Reshaping a nanobody against a bacterial peptidyl-prolyl isomerase

A tyrosine stands on a loop of the target, a bacterial peptidyl-prolyl cis-trans isomerase, beside a cluster of hydrophobic side chains. The binder is a nanobody whose CDR3 loop reaches this spot. All structures and outcomes here are computer predictions, and none has been measured.

Target sequence: MGKAIQFEDLRPGNGPTAERGHTVTIRYTGFLNRGDKFQENITATFRLGSREVIPGLAYGVEGMRVGGLRRVRVGPHLAYGAAGVPGLIPPNAVLIFEVELLETEEP

Starting nanobody: QVQLQESGGGLVQAGGSLRLSCKASGITLGIPTTTWYRQAPGKERELVALIASSGKTKTVDSVKGRFTISRDNVQNTVYLEMNNLKPEDTAVYYCNAVNLREGLAYWGQGTQVTVSS

In silico complex, binder last:
């Protein structure tokens, strides 16, 4: 497989699908691979395909439907790499995001 | 180090107005999504309004038409204008700024808003 990203829909959504170019609003919690939360119940709005987020999170949101809940496992090269985020995310960390898609809006 | 400082809270009579400020200091890469949350005693923290890096805003239905979020990029400040305040708006208001590219989230200490009848 070799993919740096894996995801699983915990709840399929029934609403519109998030696509590249859409502005999405998500609510997410982020976990280190060991289970520690590094962010919890954060709401964010960003454009899919922009440089506003790490690639792994953007890839994981792409294809979700509004109302859906998805678990996304992101390898370090699609996240924060060898640098990590000092004091928060260790070097070479695999990250797990639980993401709810609240809204998607066409350009 | 980025720090967020809320201000503008206080005591106000029902029907009154307040403007909350969330000033960011320090160096950031890019413009974050900034969100106002509130938490009343005995209740869970709830979203009130957000402004995305693009400038797009969203507000929750319970405050729609009464609260407006805006951003001044020169001052690095996000505002929450609260009009026609009601006792149920009483809460501690927190701002949160998230930079998803850098993996950083910043929280202010909160500012109390109390609306009396």
């Amino acid at each position: 497989m070799g993919k740096a990203i894996q995801f699983e829909d915990l709840r399929p959504g029934n609403g519109p699908t998030a696509e590249r170019g859409h502005t999405v609003t998500i609510r997410y919690t982020g976990f280190l691979n060991r289970g520690d939360k590094f962010q919890e119940n954060i709401t964010a709005t960003f454009r899919l395909g922009s440089r506003e987020v790490i690639p792994g999170l953007a890839y994981g949101v792409e294809g979700m439907r509004v109302g859906g809940l998805r678990r996304v496992r992101v390898g370090p090269h699609l996240a924060y790499g060898a640098a990590g985020v000092p004091g928060l995310i260790p070097p070479n960390a695999v990250l797990i995001f639980e993401v709810e898609l609240l809204e998607t809006e066409e350009p | 180090q980025v720090q967020l400082q809320e201000s503008g809270g206080g005591l106000v009579q029902a029907g009154g107005s307040l403007r909350l400020s969330c000033k960011a200091s320090g160096i950031t890469l890019g413009i974050p999504t900034t969100t106002w949350y509130r938490q009343a005693p005995g209740k869970e923290r709830e979203l009130v309004a957000l402004i995305a890096s693009s400038g797009k805003t969203k507000t929750v239905d319970s405050v729609k038409g009464r609260f407006t979020i805006s951003r001044d990029n020169v001052q690095n400040t996000v505002y929450l204008e609260m009009n026609n305040l009601k006792p149920e708006d009483t809460a501690v208001y927190y701002c949160n700024a998230v930079n998803l590219r850098e993996g950083l989230a910043y929280w202010g200490q909160g500012t109390q808003v109390t609306v009396s009848s």

Numbering is sequential along each chain, with no antibody scheme. The target's tyrosine is Tyr80, and its neighboring cluster comprises Tyr28, Ala44, Phe46, Val53 and Leu57. The nanobody's framework, CDR1 and CDR2 lie along the target strand that includes Thr43 and Thr45. Each round modifies the working design, the best so far, and is compared with it.

Round 1 changes Gly103 to Arg in CDR3, and the modelled interaction gets much weaker. The glycine's backbone hydrogen-bonds to the target's Tyr80, whereas the variant cannot be placed reliably. A long side chain may not fit where the loop comes so close.

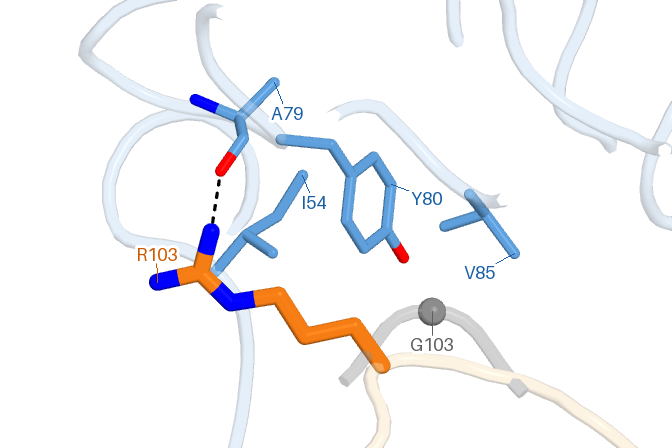
Gly103 to Arg near the target's Ile54, Tyr80 and Val85, with the old side chain gray, the new one orange and target residues blue. The close-ups each come from a single predicted structure, whose polar contacts are dashed; some don't hold up in repeat predictions, and the text doesn't count them.

Round 2 tries Gly103 to Leu, which is expected to reduce affinity. Again the arrangement that gave the Tyr80 bond is no longer predicted with confidence. Leucine is uncharged, so bulk, or the loss of glycine's backbone freedom, is the likelier shared cause.

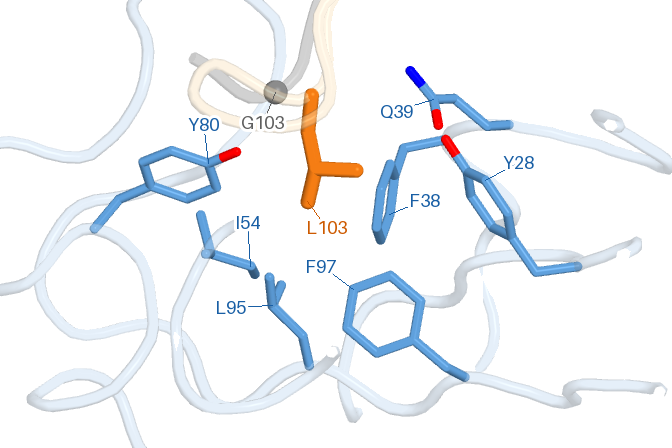
Gly103 to Leu near the target's Tyr28, Gln39, Ile54 and Tyr80.

In round 3, Arg101 to Asp in CDR3 comes out far behind in the prediction. The arginine rests against the target's Val53 and makes a backbone-to-backbone hydrogen bond with Glu52, but also lies near the positive Arg51. Aspartate might seem to relieve that repulsion, yet its binding mode is uncertain. It may be too short to cover Val53, and Glu52 may repel it.

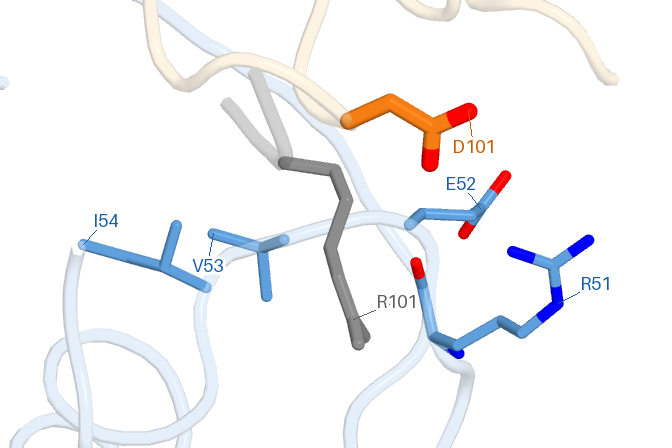
Arg101 to Asp beside the target's Arg51, Glu52 and Val53.

Round 4 combines Leu100 to Tyr with Glu102 to Trp, and the nanobody is predicted to bind much more weakly. Its Leu100 nestles in the target's hydrophobic cluster, with a backbone bond to Tyr80, while its Glu102 only grazes Tyr80 and Val85. No dependable complex emerges. The larger rings may crowd the site, though neither can be blamed individually.

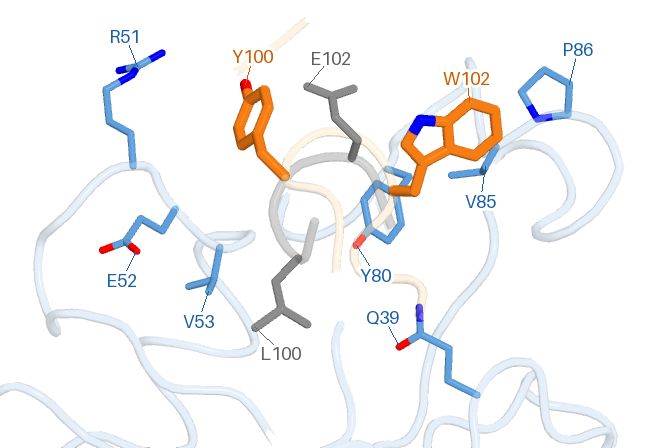
Leu100 to Tyr and Glu102 to Trp, overlaid on the earlier pose near the target's Val53, Tyr80 and Val85.

With Val98 to Leu in round 5, the modelled interaction weakens sharply. This CDR3 valine sits against the target's Ile42, and the variant has no clear placement. Leucine is also hydrophobic but reaches farther, suggesting that shape matters here. The starting nanobody remains the working design.

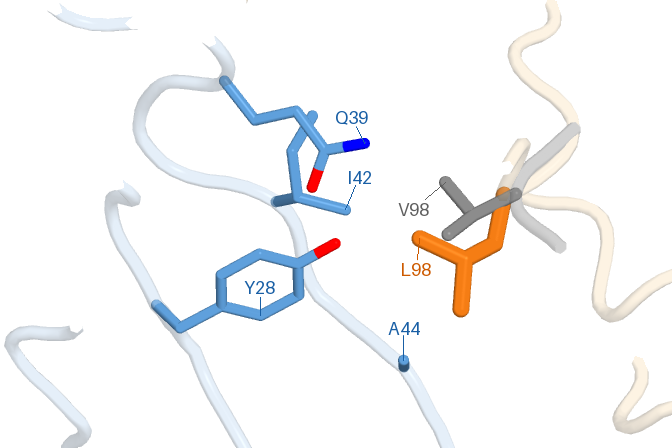
Val98 to Leu, overlaid on the earlier pose near the target's Tyr28, Ile42 and Ala44.

Round 6 pairs Lys58 to Tyr in CDR2 with Leu104 to Gln in CDR3, and is expected to enhance affinity. The lysine's salt bridge to the target's Glu103 gives way to a ring lying against both Glu103 and Thr25. Leu104 leaned on the target's Val85, while the glutamine merely brushes Gln39. The nanobody's Thr33 and Leu50 also gain contact with the target's Ala44. Broader packing may outweigh the lost salt bridge, but the credit cannot be divided. Both substitutions enter the working design.

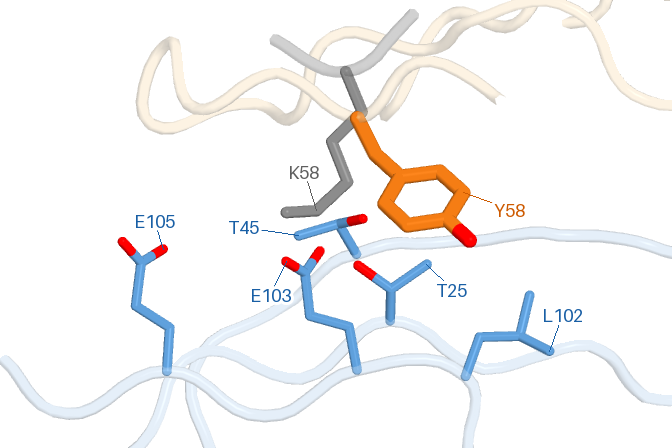
Lys58 to Tyr near the target's Thr25, Leu102 and Glu103.

Round 7 returns to Gly103 to Arg, which falls far behind in the prediction. The glycine's backbone now bonds to the target's Gln39 as well as Tyr80, and arginine again leaves the complex ill-defined. The neighboring substitution seems to have made no room for it.

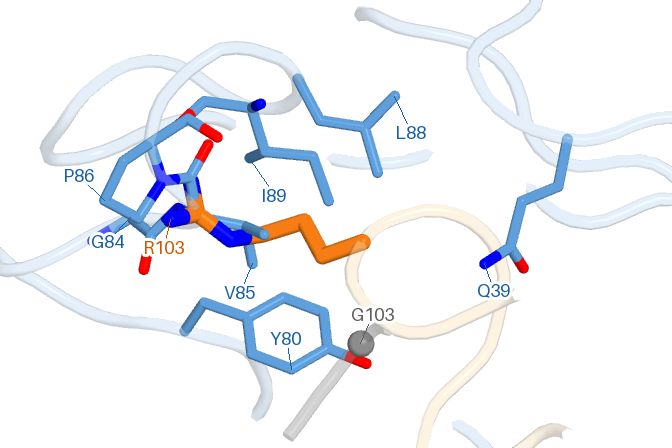
Gly103 to Arg, overlaid on the earlier pose near the target's Gln39, Tyr80 and Val85.

Round 8 changes Thr33 to Arg in CDR1 and Leu100 to Val, and predicted binding is much weaker. The threonine touches the target's Ala44 and the leucine occupies the hydrophobic cluster, but the variant's contacts are unresolved. Arginine could crowd the strand, valine could underfill the cluster, or both.

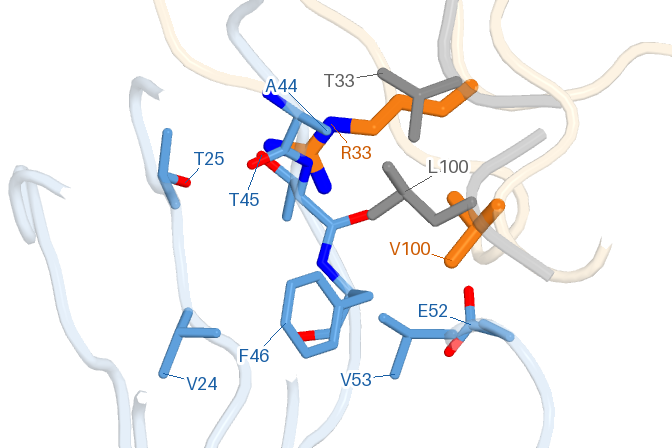
Thr33 to Arg and Leu100 to Val, overlaid on the earlier pose near the target's Ala44, Thr45, Phe46 and Val53.

In round 9, Thr57 to Ile in CDR2 makes the modelled interaction stronger. Neither side chain touches the target consistently, and the nanobody's Thr33 loses its contact with Ala44, so the contacts do not explain the gain. Ile57 is carried forward.

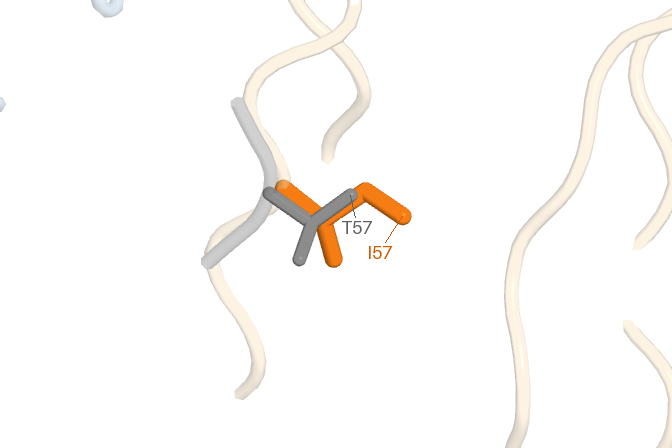
Thr57 to Ile, with no target residue close enough to draw.

Round 10 tests Leu100 to Arg, which is expected to reduce affinity greatly. Leucine fits among the target's Tyr28, Ala44, Phe46 and Val53, whereas the arginine variant finds no convincing position. Burying a charge among these side chains is probably costly.

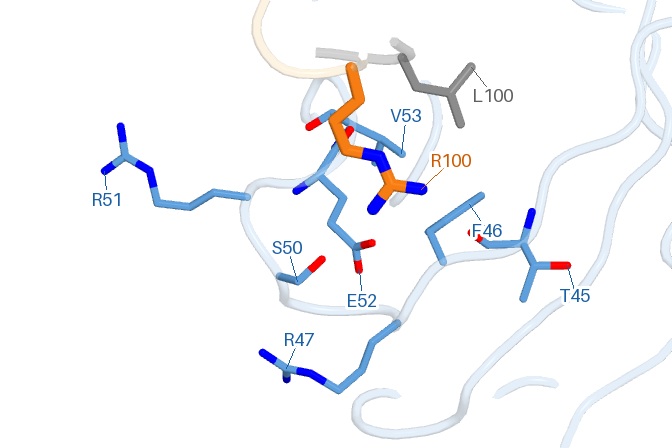
Leu100 to Arg, overlaid on the earlier pose near the target's Phe46, Arg51 and Val53.

Ser53 to Lys in CDR2, in round 11, is predicted to bind more tightly. The serine's hydrogen bond to the target's Glu52 disappears and lysine makes no lasting contact, while the nanobody's Arg101 now lies against the target's Arg51. Longer-range attraction to Glu52 is possible, although no salt bridge appears. Lys53 joins the working design.

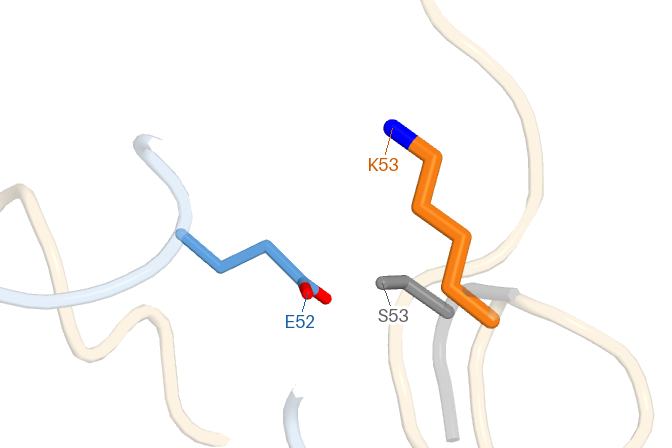
Ser53 to Lys near the target's Glu52.

Round 12 makes Tyr58 to His together with Val98 to Asp, and the pair comes out well behind in the prediction, by a large margin. The tyrosine covers the target's Thr25, Leu102 and Glu103, and the valine meets Ile42. The variant cannot be positioned with confidence. A charge against Ile42 is a plausible cause, but the smaller ring may also contribute.

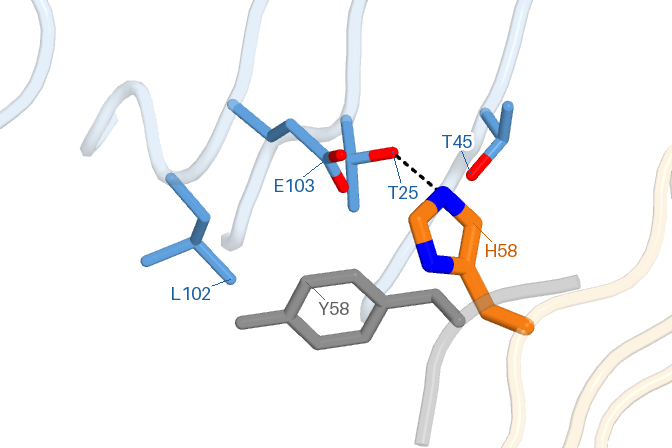
Tyr58 to His near the target's Thr25, Leu102 and Glu103.

In round 13, Leu50 to Ile in CDR2 weakens the modelled interaction. Both isomers contact the target's Thr43 and Ala44, though the nanobody's Arg101 loses its packing with Arg51. Branching nearer the backbone may shift the fit, but the local contacts offer no clear explanation.

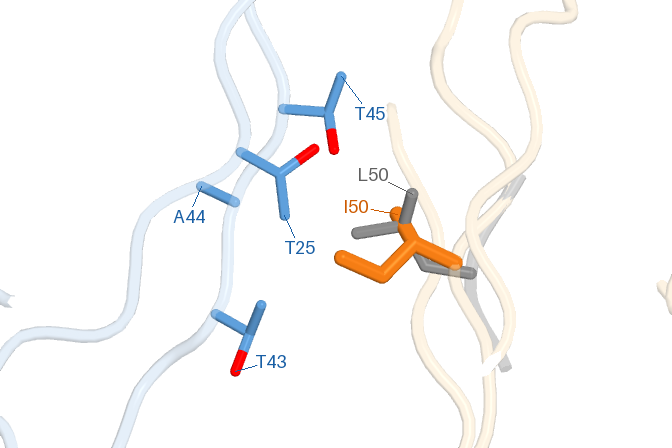
Leu50 to Ile against the target's Thr43, Ala44 and Thr45.

Round 14 changes the nanobody's Glu102 to Gly, and a large drop in affinity is expected. Either residue only skims the target's Tyr80 and Val85. However, Leu100 loses its backbone bond to Tyr80, and Gln104 loses the contact it has by now made with Val85. Glycine may loosen CDR3, showing how a residue could matter through its neighbors.

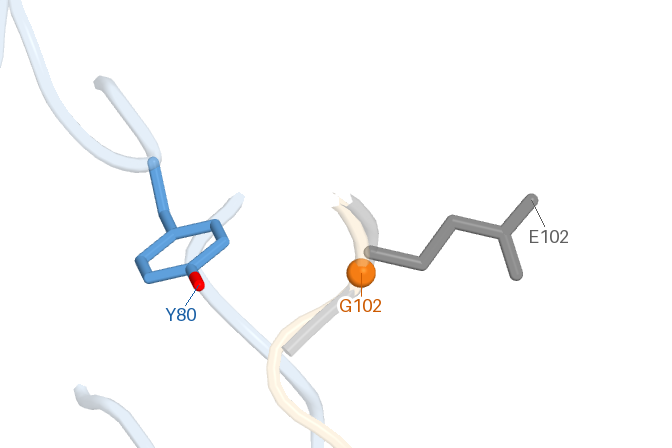
Glu102 to Gly near the target's Tyr80.

Round 15 revisits Leu100 to Arg, and the variant is predicted to bind far more weakly. Leucine now adds a backbone-to-backbone bond with the target's Ile54 to its hydrophobic packing and Tyr80 bond. Arginine again yields no trustworthy complex, consistent with a site suited to a nonpolar side chain of leucine's size.

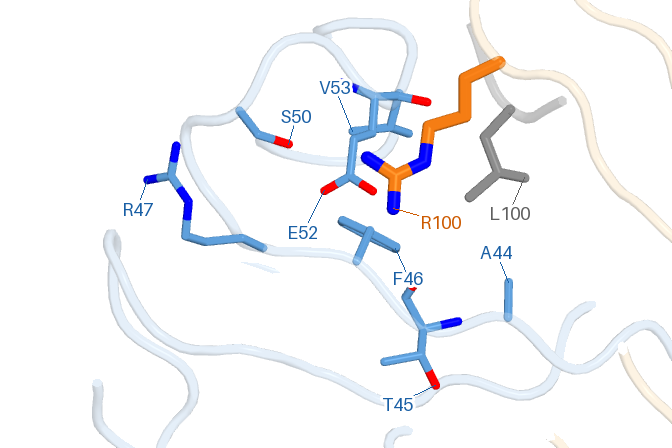
Leu100 to Arg, overlaid on the earlier pose near the target's Ala44, Phe46 and Val53.

In round 16, Pro32 to Arg in CDR1 comes out ahead in the prediction. Neither residue holds a contact with the target, but the adjacent Thr33 regains its packing on Ala44 and its hydrogen bond to the backbone of Thr45. The framework's Arg45 loses a bond from its own backbone to the target's Asn41. Removing the rigid proline may let CDR1 settle against the strand, and Arg32 is kept.

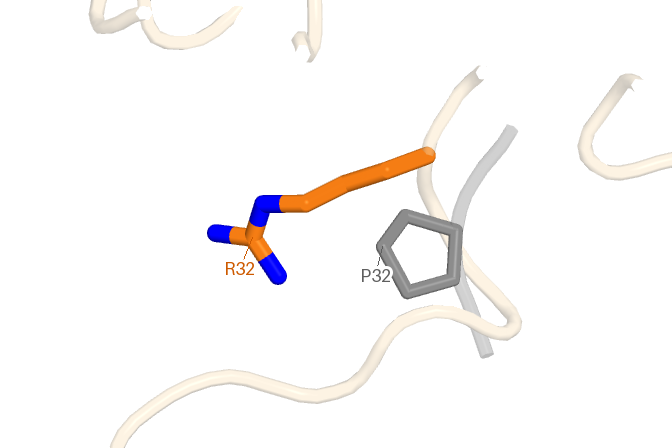
Pro32 to Arg, with no target residue close enough to draw.

The best design overall carries Pro32 to Arg, Ser53 to Lys, Thr57 to Ile, Lys58 to Tyr and Leu104 to Gln. It has a confidently modelled interface and is predicted to bind much more tightly than the start.

Final nanobody: QVQLQESGGGLVQAGGSLRLSCKASGITLGIRTTTWYRQAPGKERELVALIAKSGKIYTVDSVKGRFTISRDNVQNTVYLEMNNLKPEDTAVYYCNAVNLREGQAYWGQGTQVTVSS

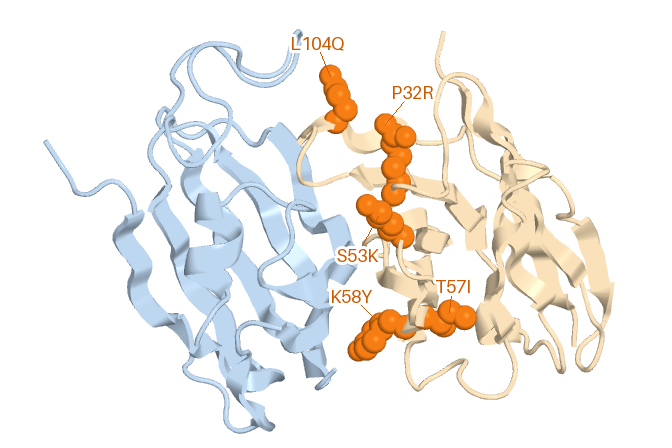
The whole final complex, with the target pale blue, the nanobody pale orange and the side chains that differ from the start as orange spheres.

Against this target, the predictions favor a closely fitted CDR3: Leu100 in the hydrophobic cluster, compact Val98 against Ile42, long Arg101 over Val53, and Gly103 with no side chain beside Gln39. The nanobody's Glu102 appears to support that loop, and its Gln104 ends up against the target's Val85 and Leu88, bonding to the backbone of Pro86.

Along the strand, the predictions favor leucine at binder position 50, and retain Thr33, Tyr37 and Arg45 as hydrogen-bond partners for the target's backbone. The nanobody's Lys56 pairs with the target's Glu103 and Glu105, next to the aromatic Tyr58, which was favored only as part of a pair. Binder positions 32, 53 and 57 offer predicted gains without steady target contact. The changes to avoid are a charge at binder position 100, bulk at 98 or 103, aspartate at 101 and glycine at 102.